Side-chain swaps in a minibinder against UPF0102 protein A3D19_03615

The target was the bacterial UPF0102 protein A3D19_03615, or possibly one domain of it: MNQKDVGRLGETIARRYVEHHGYKIIHTNWHCHWGELDIVGSKQKRLYFFEVKTRQTDVLDSVSHHKLKHLFRTIQFYLKKYHHSFENFQVDFIGVELKHDAPKIIHLENVLEERI

The starting binder was a 93-residue minibinder: MSEEEAEREKEEQEEKLEKIMDKILKLIDKLDESKDKKEQERLIKELLEAIEELQKEAAKKPKHGYKLEPSFKIRIELIIRYSRFLIRVVRAQ

Structure prediction before any mutation:
């Protein structure tokens, strides 16, 4: 399975996970010149931006701040383009680790929230 | 209190918020590209000042009872949270 197929499978698994956990999907693979939003969803009047990362081994590699900058710019463009009634948001990270027996999902919630 | 005055006040506040957010976006770009620690600390101070300016403008009570579009609330919160995250990353290097 090539890397393009691996990424596509991981996004499918993540989308199913998101739907199973009661989120309403608004967009998938939305893009602009800044980048791409993997899954945009909502739950209980909160807007969720899910970034999906797929690996055939460990899924807990460090999240690059460079990648978060591109994600941040893309989300800013999305919010400016679409009118919506949501007043709350969060950015989540969904790691999908593809193993020979079953996929492993790691859901990191609200990754921009400051925690002390 | 006229609807025309409320719309004008809303447009003025939204325009100011856009300008401050644009300034913050430029500071974020400069900070992300900077490799010099002295320059980074200068940029961090400017960024924190711009965040304070944004918060003060966003907190202003409207004279005419309008509310900002909900997208402004989310955009402001996002830019502040990302800015603070970036500052922590830069200082940890």
């Amino acid at each position: 399975m090539n890397q393009k197929d691996v990424g596509r499978l991981g996004e499918t698994i993540a989308r199913r996970y998101v739907e199973h956990h009661g989120y309403k999907i608004i967009h998938t693979n939305w893009h602009c010149h800044w980048g791409e939003l993997d899954i945009v969803g909502s739950k209980q009047k909160r807007l969720y931006f899910f970034e999906v990362k797929t690996r055939q081994t460990d899924v807990l590699d460090s999240v690059s701040h460079h990648k978060l900058k591109h994600l941040f710019r893309t989300i800013q463009f999305y919010l400016k383009k679409y009118h919506h009634s949501f007043e709350n948001f969060q950015v989540d990270f969904i790691g999908v680790e593809l193993k020979h027996d079953a996929p492993k999902i790691i859901h990191l919630e609200n990754v921009l929230e400051e925690r002390i | 209190m006229s609807e025309e005055e409320a719309e004008r006040e809303k447009e003025e506040q939204e325009e100011k918020l856009e300008k401050i957010m644009d300034k913050i976006l430029k500071l974020i770009d400069k900070l992300d590209e900077s490799k010099d620690k002295k320059e980074q600390e200068r940029l961090i101070k400017e960024l924190l000042e711009a965040i304070e300016e944004l918060q003060k403008e966003a907190a202003k009570k409207p004279k005419h009872g309008y509310k900002l579009e909900p997208s402004f609330k989310i955009r402001i919160e996002l830019i502040i949270r990302y800015s603070r995250f970036l500052i922590r990353v830069v200082r940890a290097q």

The site combined a target helix, carrying Phe72 among the basic Lys69, Arg73 and Lys80, with the following loop and Phe89 on a strand. The binder's third helix laid Ile74, Leu78 and Tyr82 along this surface, while its first helix offered Glu18, Asp29 and Asp32 to the positive charges. All structures and outcomes here came from computation, and none was measured in an experiment.

The first mutant, Arg81Lys, ranked level with the starting binder, which remained the working design. On the third helix, Arg81 had only grazed target Phe89, Asn110, Leu112 and Glu113. Lysine formed a salt bridge with Glu113, but this brought no evident advantage.

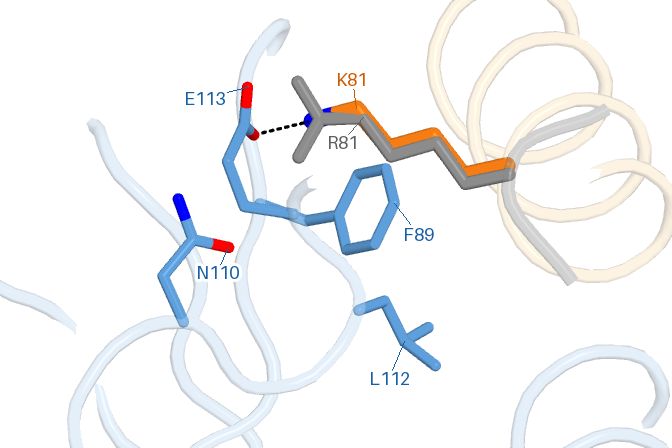
Arg81Lys near target Phe89, Leu112 and Glu113, with the old side chain gray, the new one orange and target residues blue. Here and below, any dashes link polar atoms that lie close in one sampled model; some don't hold up in repeat predictions, and the text doesn't count them.

Asp29Glu/Arg75Trp scored far below the working design. Binder Asp29 had paired with target Lys69 and Arg73, while Arg75 lay against target Leu79 and Lys80. The mutant could not be placed reliably on the target, so neither the longer acid nor the bulky ring could be singled out.

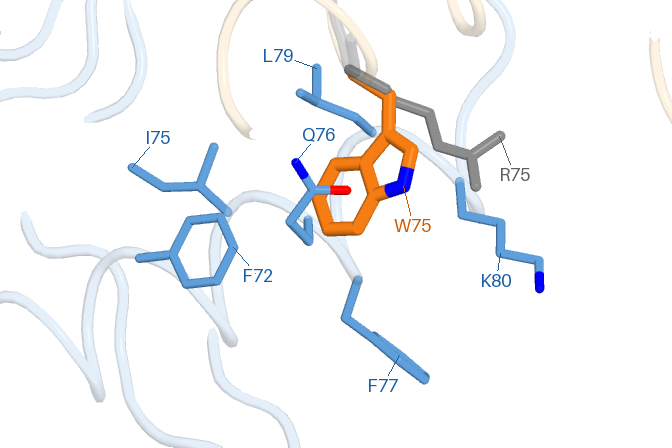
Arg75Trp overlaid on the earlier pose, near target Gln76, Leu79 and Lys80.

Glu77Ile/Leu78Ile brought a large predicted loss. Both original residues had touched target Phe89, and Leu78 also met target Phe72, Ile75 and Gln76. Isoleucine branches close to the backbone and may have fitted poorly, but the modelled complex was too uncertain to show new contacts.

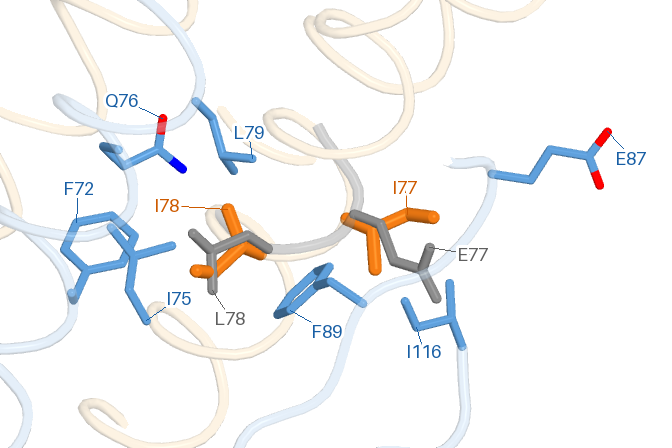
Glu77Ile/Leu78Ile beside target Phe72, Ile75, Gln76 and Phe89.

Glu69His left the ranking essentially unchanged. This binder loop position went from brushing target His83 to resting against it, a peripheral contact that apparently counted for little.

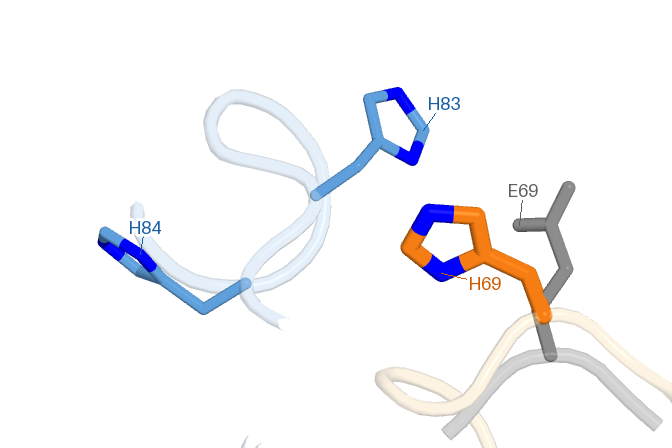
Glu69His beside target His83 and His84.

For Arg81Leu, the predicted effect was neutral. Leucine replaced arginine's glancing contacts with nonpolar packing against target Leu112 and Ile116, and binder Arg88 gained a hydrogen bond to the Ile116 backbone. In this setting, charged and hydrophobic side chains served about equally.

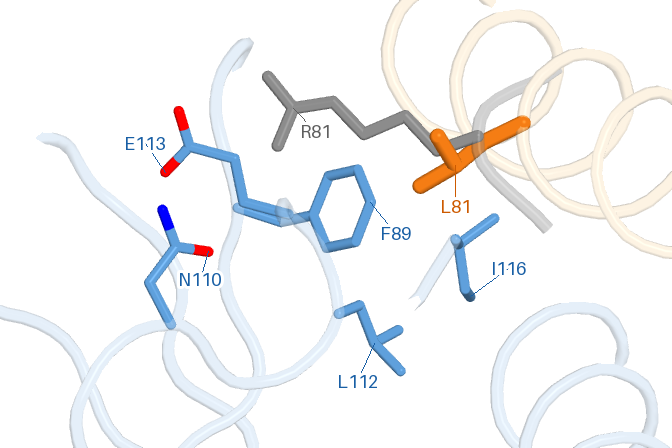
Arg81Leu near target Leu112, Glu113 and Ile116.

Predicted affinity was lower with Asp29Phe. The ring leaned on target Arg73 but could not reproduce aspartate's salt bridges to that residue and Lys69. Binder Leu25 also lost contact with Arg73, and Asp32 lost its hydrogen bond to target His65. This basic patch seemed to prefer charge pairing to bulk.

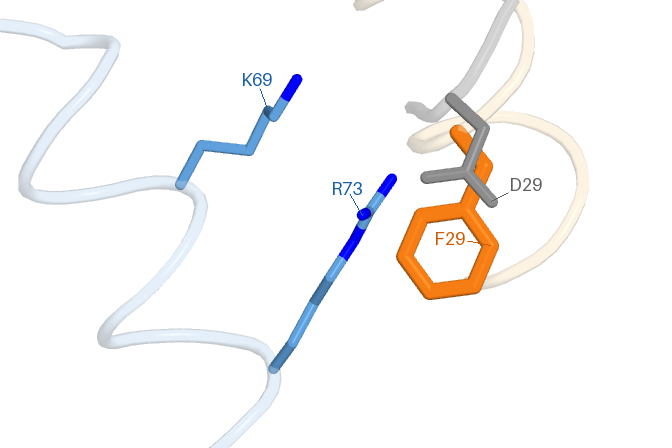
Asp29Phe facing target Lys69 and Arg73.

Glu69Gln scored about the same as the working design. The neutral amide made a hydrogen bond to target His83, but as with histidine, closer contact from this loop made little difference.

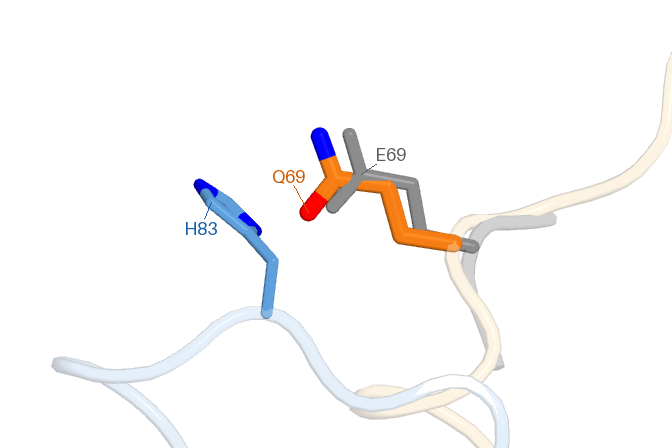
Glu69Gln beside target His83.

Glu77Arg/Arg88Lys gave neither a predicted gain nor a loss. Binder position 77 traded packing on target Phe89 for a hydrogen bond to target Asn88. Binder position 88 gave up its salt bridge with target Glu114 and found no lasting partner. The swaps may have been minor, or may have cancelled.

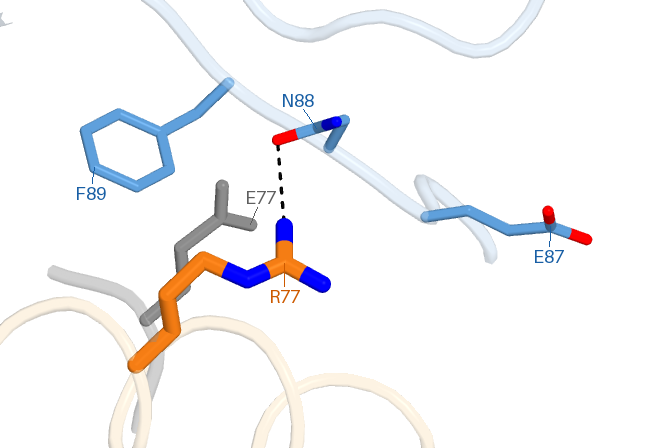
Glu77Arg near target Glu87, Asn88 and Phe89.

Ile74His/Tyr82Trp ranked alongside the working design. Histidine kept much of isoleucine's packing and hydrogen-bonded to the backbone of target Phe86. Tryptophan stayed on target Lys69 and Phe72 while exchanging Leu68 for Arg73, and binder Glu18 lost its salt bridge to target Lys80. A larger aromatic ring thus seemed acceptable at position 82, at least in this pairing.

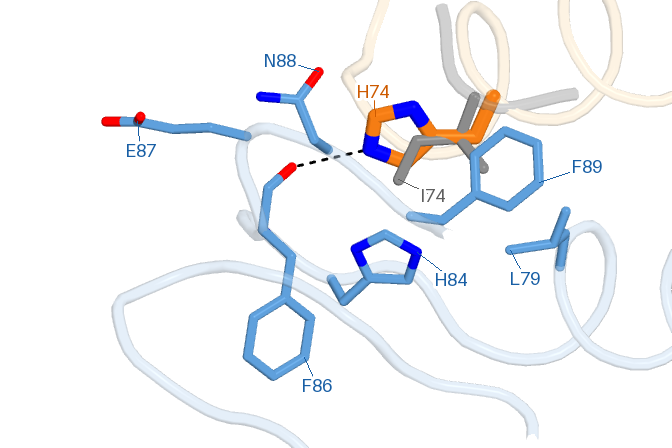
Ile74His among target Leu79, His84, Phe86 and Phe89.

Asp32Trp ranked worse. On the first helix, aspartate had made a hydrogen bond to target His65 and a salt bridge to Lys69, whereas tryptophan merely lay against them and Leu68. Binder Glu33 replaced Asp29 as a partner of Lys69, and binder Leu25 and Pro70 lost packing. New hydrogen bonds from binder Arg81 and Tyr82 apparently did not compensate.

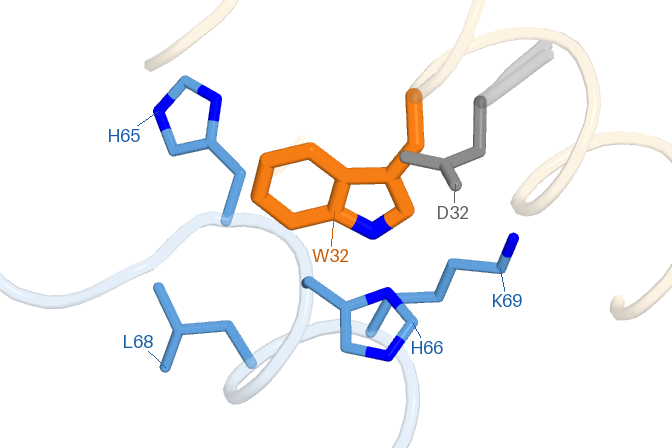
Asp32Trp beside target His65, Leu68 and Lys69.

Glu77Gln had no appreciable predicted effect. Glutamine stayed against target Phe89 and added a hydrogen bond to the backbone of target Glu87. Binder Arg81 gained hydrogen bonds to target Asn88 and Phe89 but approached target Arg46, whose like charge may have offset them.

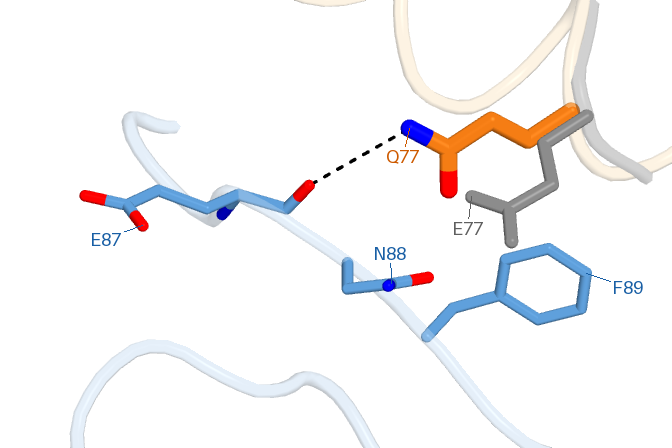
Glu77Gln near target Glu87, Asn88 and Phe89.

Leu78Ile/Ile79Leu scored below the working design. Binder position 78 kept target Phe72 and Phe89 but lost Ile75 and Gln76, while position 79 came off Phe72 and only skimmed Gln76. Contacts appeared near the target's C-terminus, apparently without making up the difference. Since these side chains are isomers, the result suggested that shape mattered here beyond hydrophobicity.

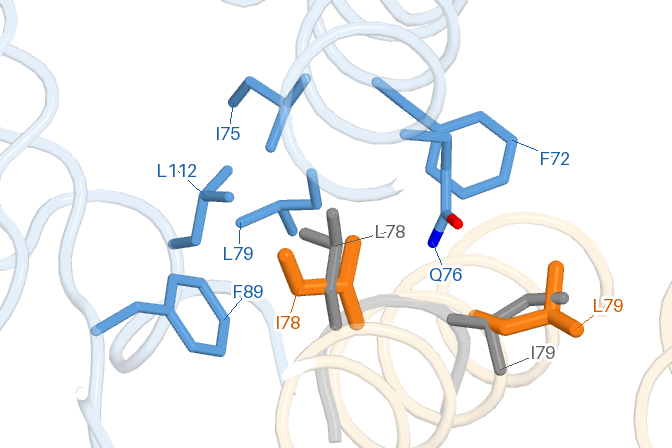
Leu78Ile/Ile79Leu near target Phe72, Ile75, Gln76 and Phe89.

Ile74Met/Glu77Lys ranked better and became the working design. Flexible methionine reached target Leu47, letting go of His84 but keeping isoleucine's other contacts. Lysine left target Phe89 to hydrogen-bond with Asn88 and the Glu87 backbone. Nearby, binder Pro70 met Glu87 and Ser71 bonded to the backbone of target Tyr82 and His84, although binder Glu18 lost its salt bridge. A closer fit along the target loop plausibly explained the gain, but neither swap was tested alone.

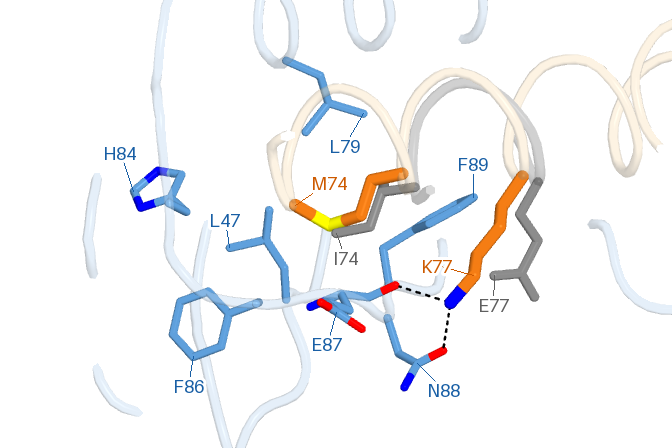
Ile74Met/Glu77Lys among target Leu47, Glu87, Asn88 and Phe89.

Leu25Asp gave a predicted gain and joined Met74 and Lys77 in the working design. On the first helix, leucine had rested on target Phe72. Aspartate instead engaged target Arg73 through a salt bridge, packing and a backbone hydrogen bond, and also bonded to target Gln76, which lost its bond with binder Arg75. Another acid appeared to suit this basic face of the target helix.

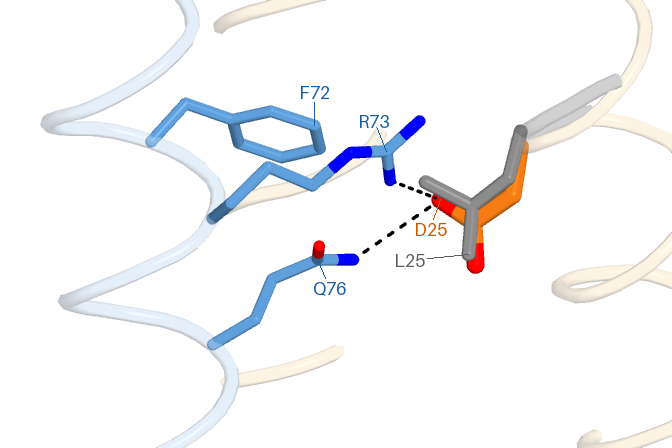
Leu25Asp facing target Phe72, Arg73 and Gln76.

With Leu78Arg, predicted affinity was far lower. Leucine had nestled among target Phe72, Ile75, Gln76 and Phe89, and the mutant yielded no trustworthy binding arrangement. Burying a long, charged side chain in such nonpolar surroundings was the likely cost.

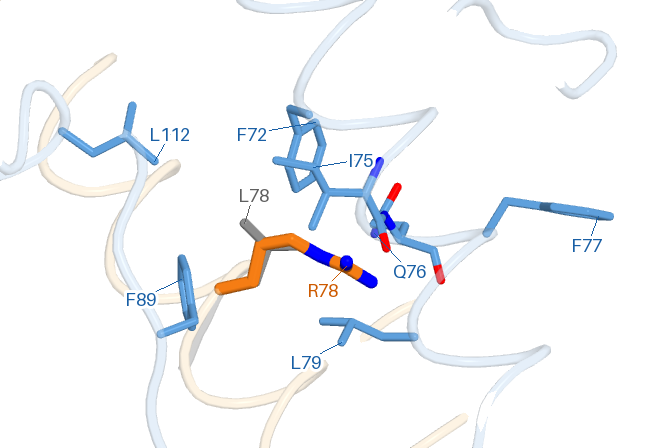
Leu78Arg overlaid on the earlier pose, among target Phe72, Ile75 and Phe89.

Tyr82Leu/Arg88Ser ranked far worse. Leucine still touched target Lys69 and Phe72, but the short serine lost arginine's contacts with target Leu112 and Glu114. On the binder's first helix, Asp25 lost some contacts and Ile28 left Phe72, although Glu18 and Arg75 recovered others. Either smaller side chain, or both, could have loosened the interface.

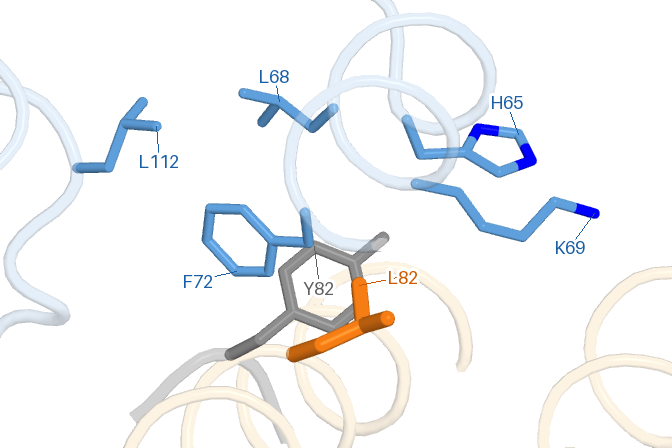
Tyr82Leu near target Leu68, Lys69 and Phe72.

The predicted effect of Arg81His was negative. In the working design, Arg81 now hydrogen-bonded to target Asn88 and the Phe89 backbone and formed a salt bridge with Glu113. The shorter, mostly neutral histidine scarcely reached target Leu112 and Glu113, and binder Phe85 and Arg88 lost their hold on Leu112. The earlier neutral swaps here had replaced a barely engaged arginine, so the position's value probably depended on its neighbours.

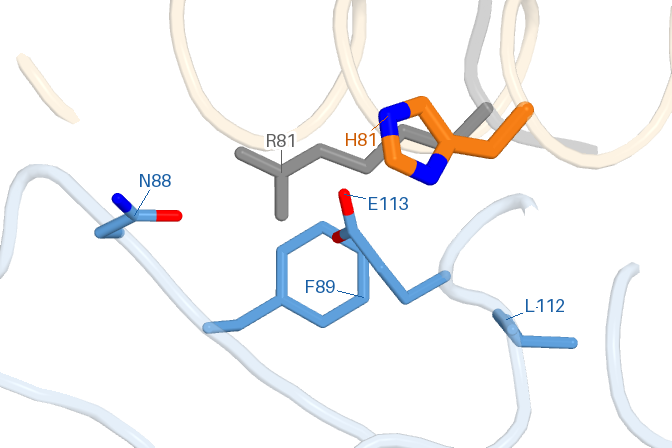
Arg81His near target Asn88, Phe89, Leu112 and Glu113.

Asp29Ile/Tyr82Leu scored far below the working design. Isoleucine forfeited the salt bridges to target Lys69 and Arg73, leucine kept only target Phe72, and binder Asp25 lost its grip on Arg73. Disrupted charge pairing and the missing aromatic ring may both have contributed.

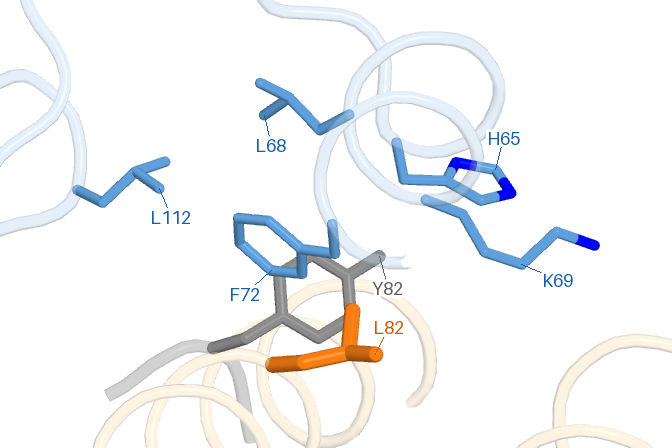
Tyr82Leu beside target His65, Lys69 and Phe72.

The best design overall was Leu25Asp/Ile74Met/Glu77Lys, which ranked far better than the start and had a confidently predicted interface: MSEEEAEREKEEQEEKLEKIMDKIDKLIDKLDESKDKKEQERLIKELLEAIEELQKEAAKKPKHGYKLEPSFKMRIKLIIRYSRFLIRVVRAQ

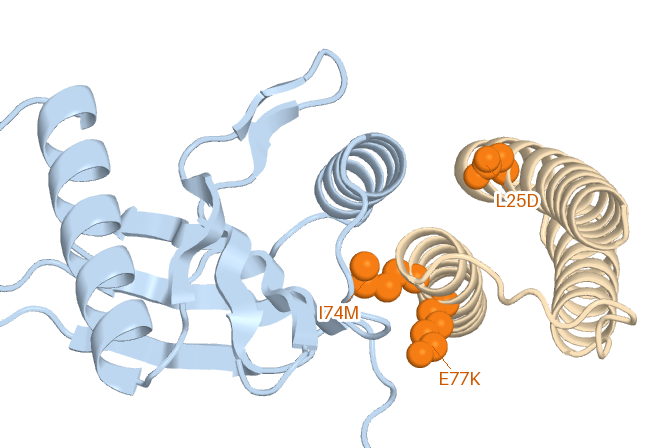
The final complex, with the target pale blue, the binder pale orange and Asp25, Met74 and Lys77 as orange spheres.

The predictions favored a hydrophobic centre with polar partners on either side. At the centre, binder Leu78 fitted among target Phe72, Ile75 and Phe89, supported by Ile79 and an aromatic residue at binder position 82. On one side, aspartates at binder positions 25, 29 and 32 matched target Lys69 and Arg73. On the other, the binder pair Met74 and Lys77 followed the target loop, while Arg81 reached target Asn88, Phe89 and Glu113. Binder position 69 made little difference.

The predictions disfavored arginine at binder position 78, large aromatics in place of the acids at 29 or 32, and histidine in place of an engaged Arg81. Isoleucine at 78, leucine at 82 and tryptophan at 75 also looked worth avoiding, though each was seen only alongside another swap.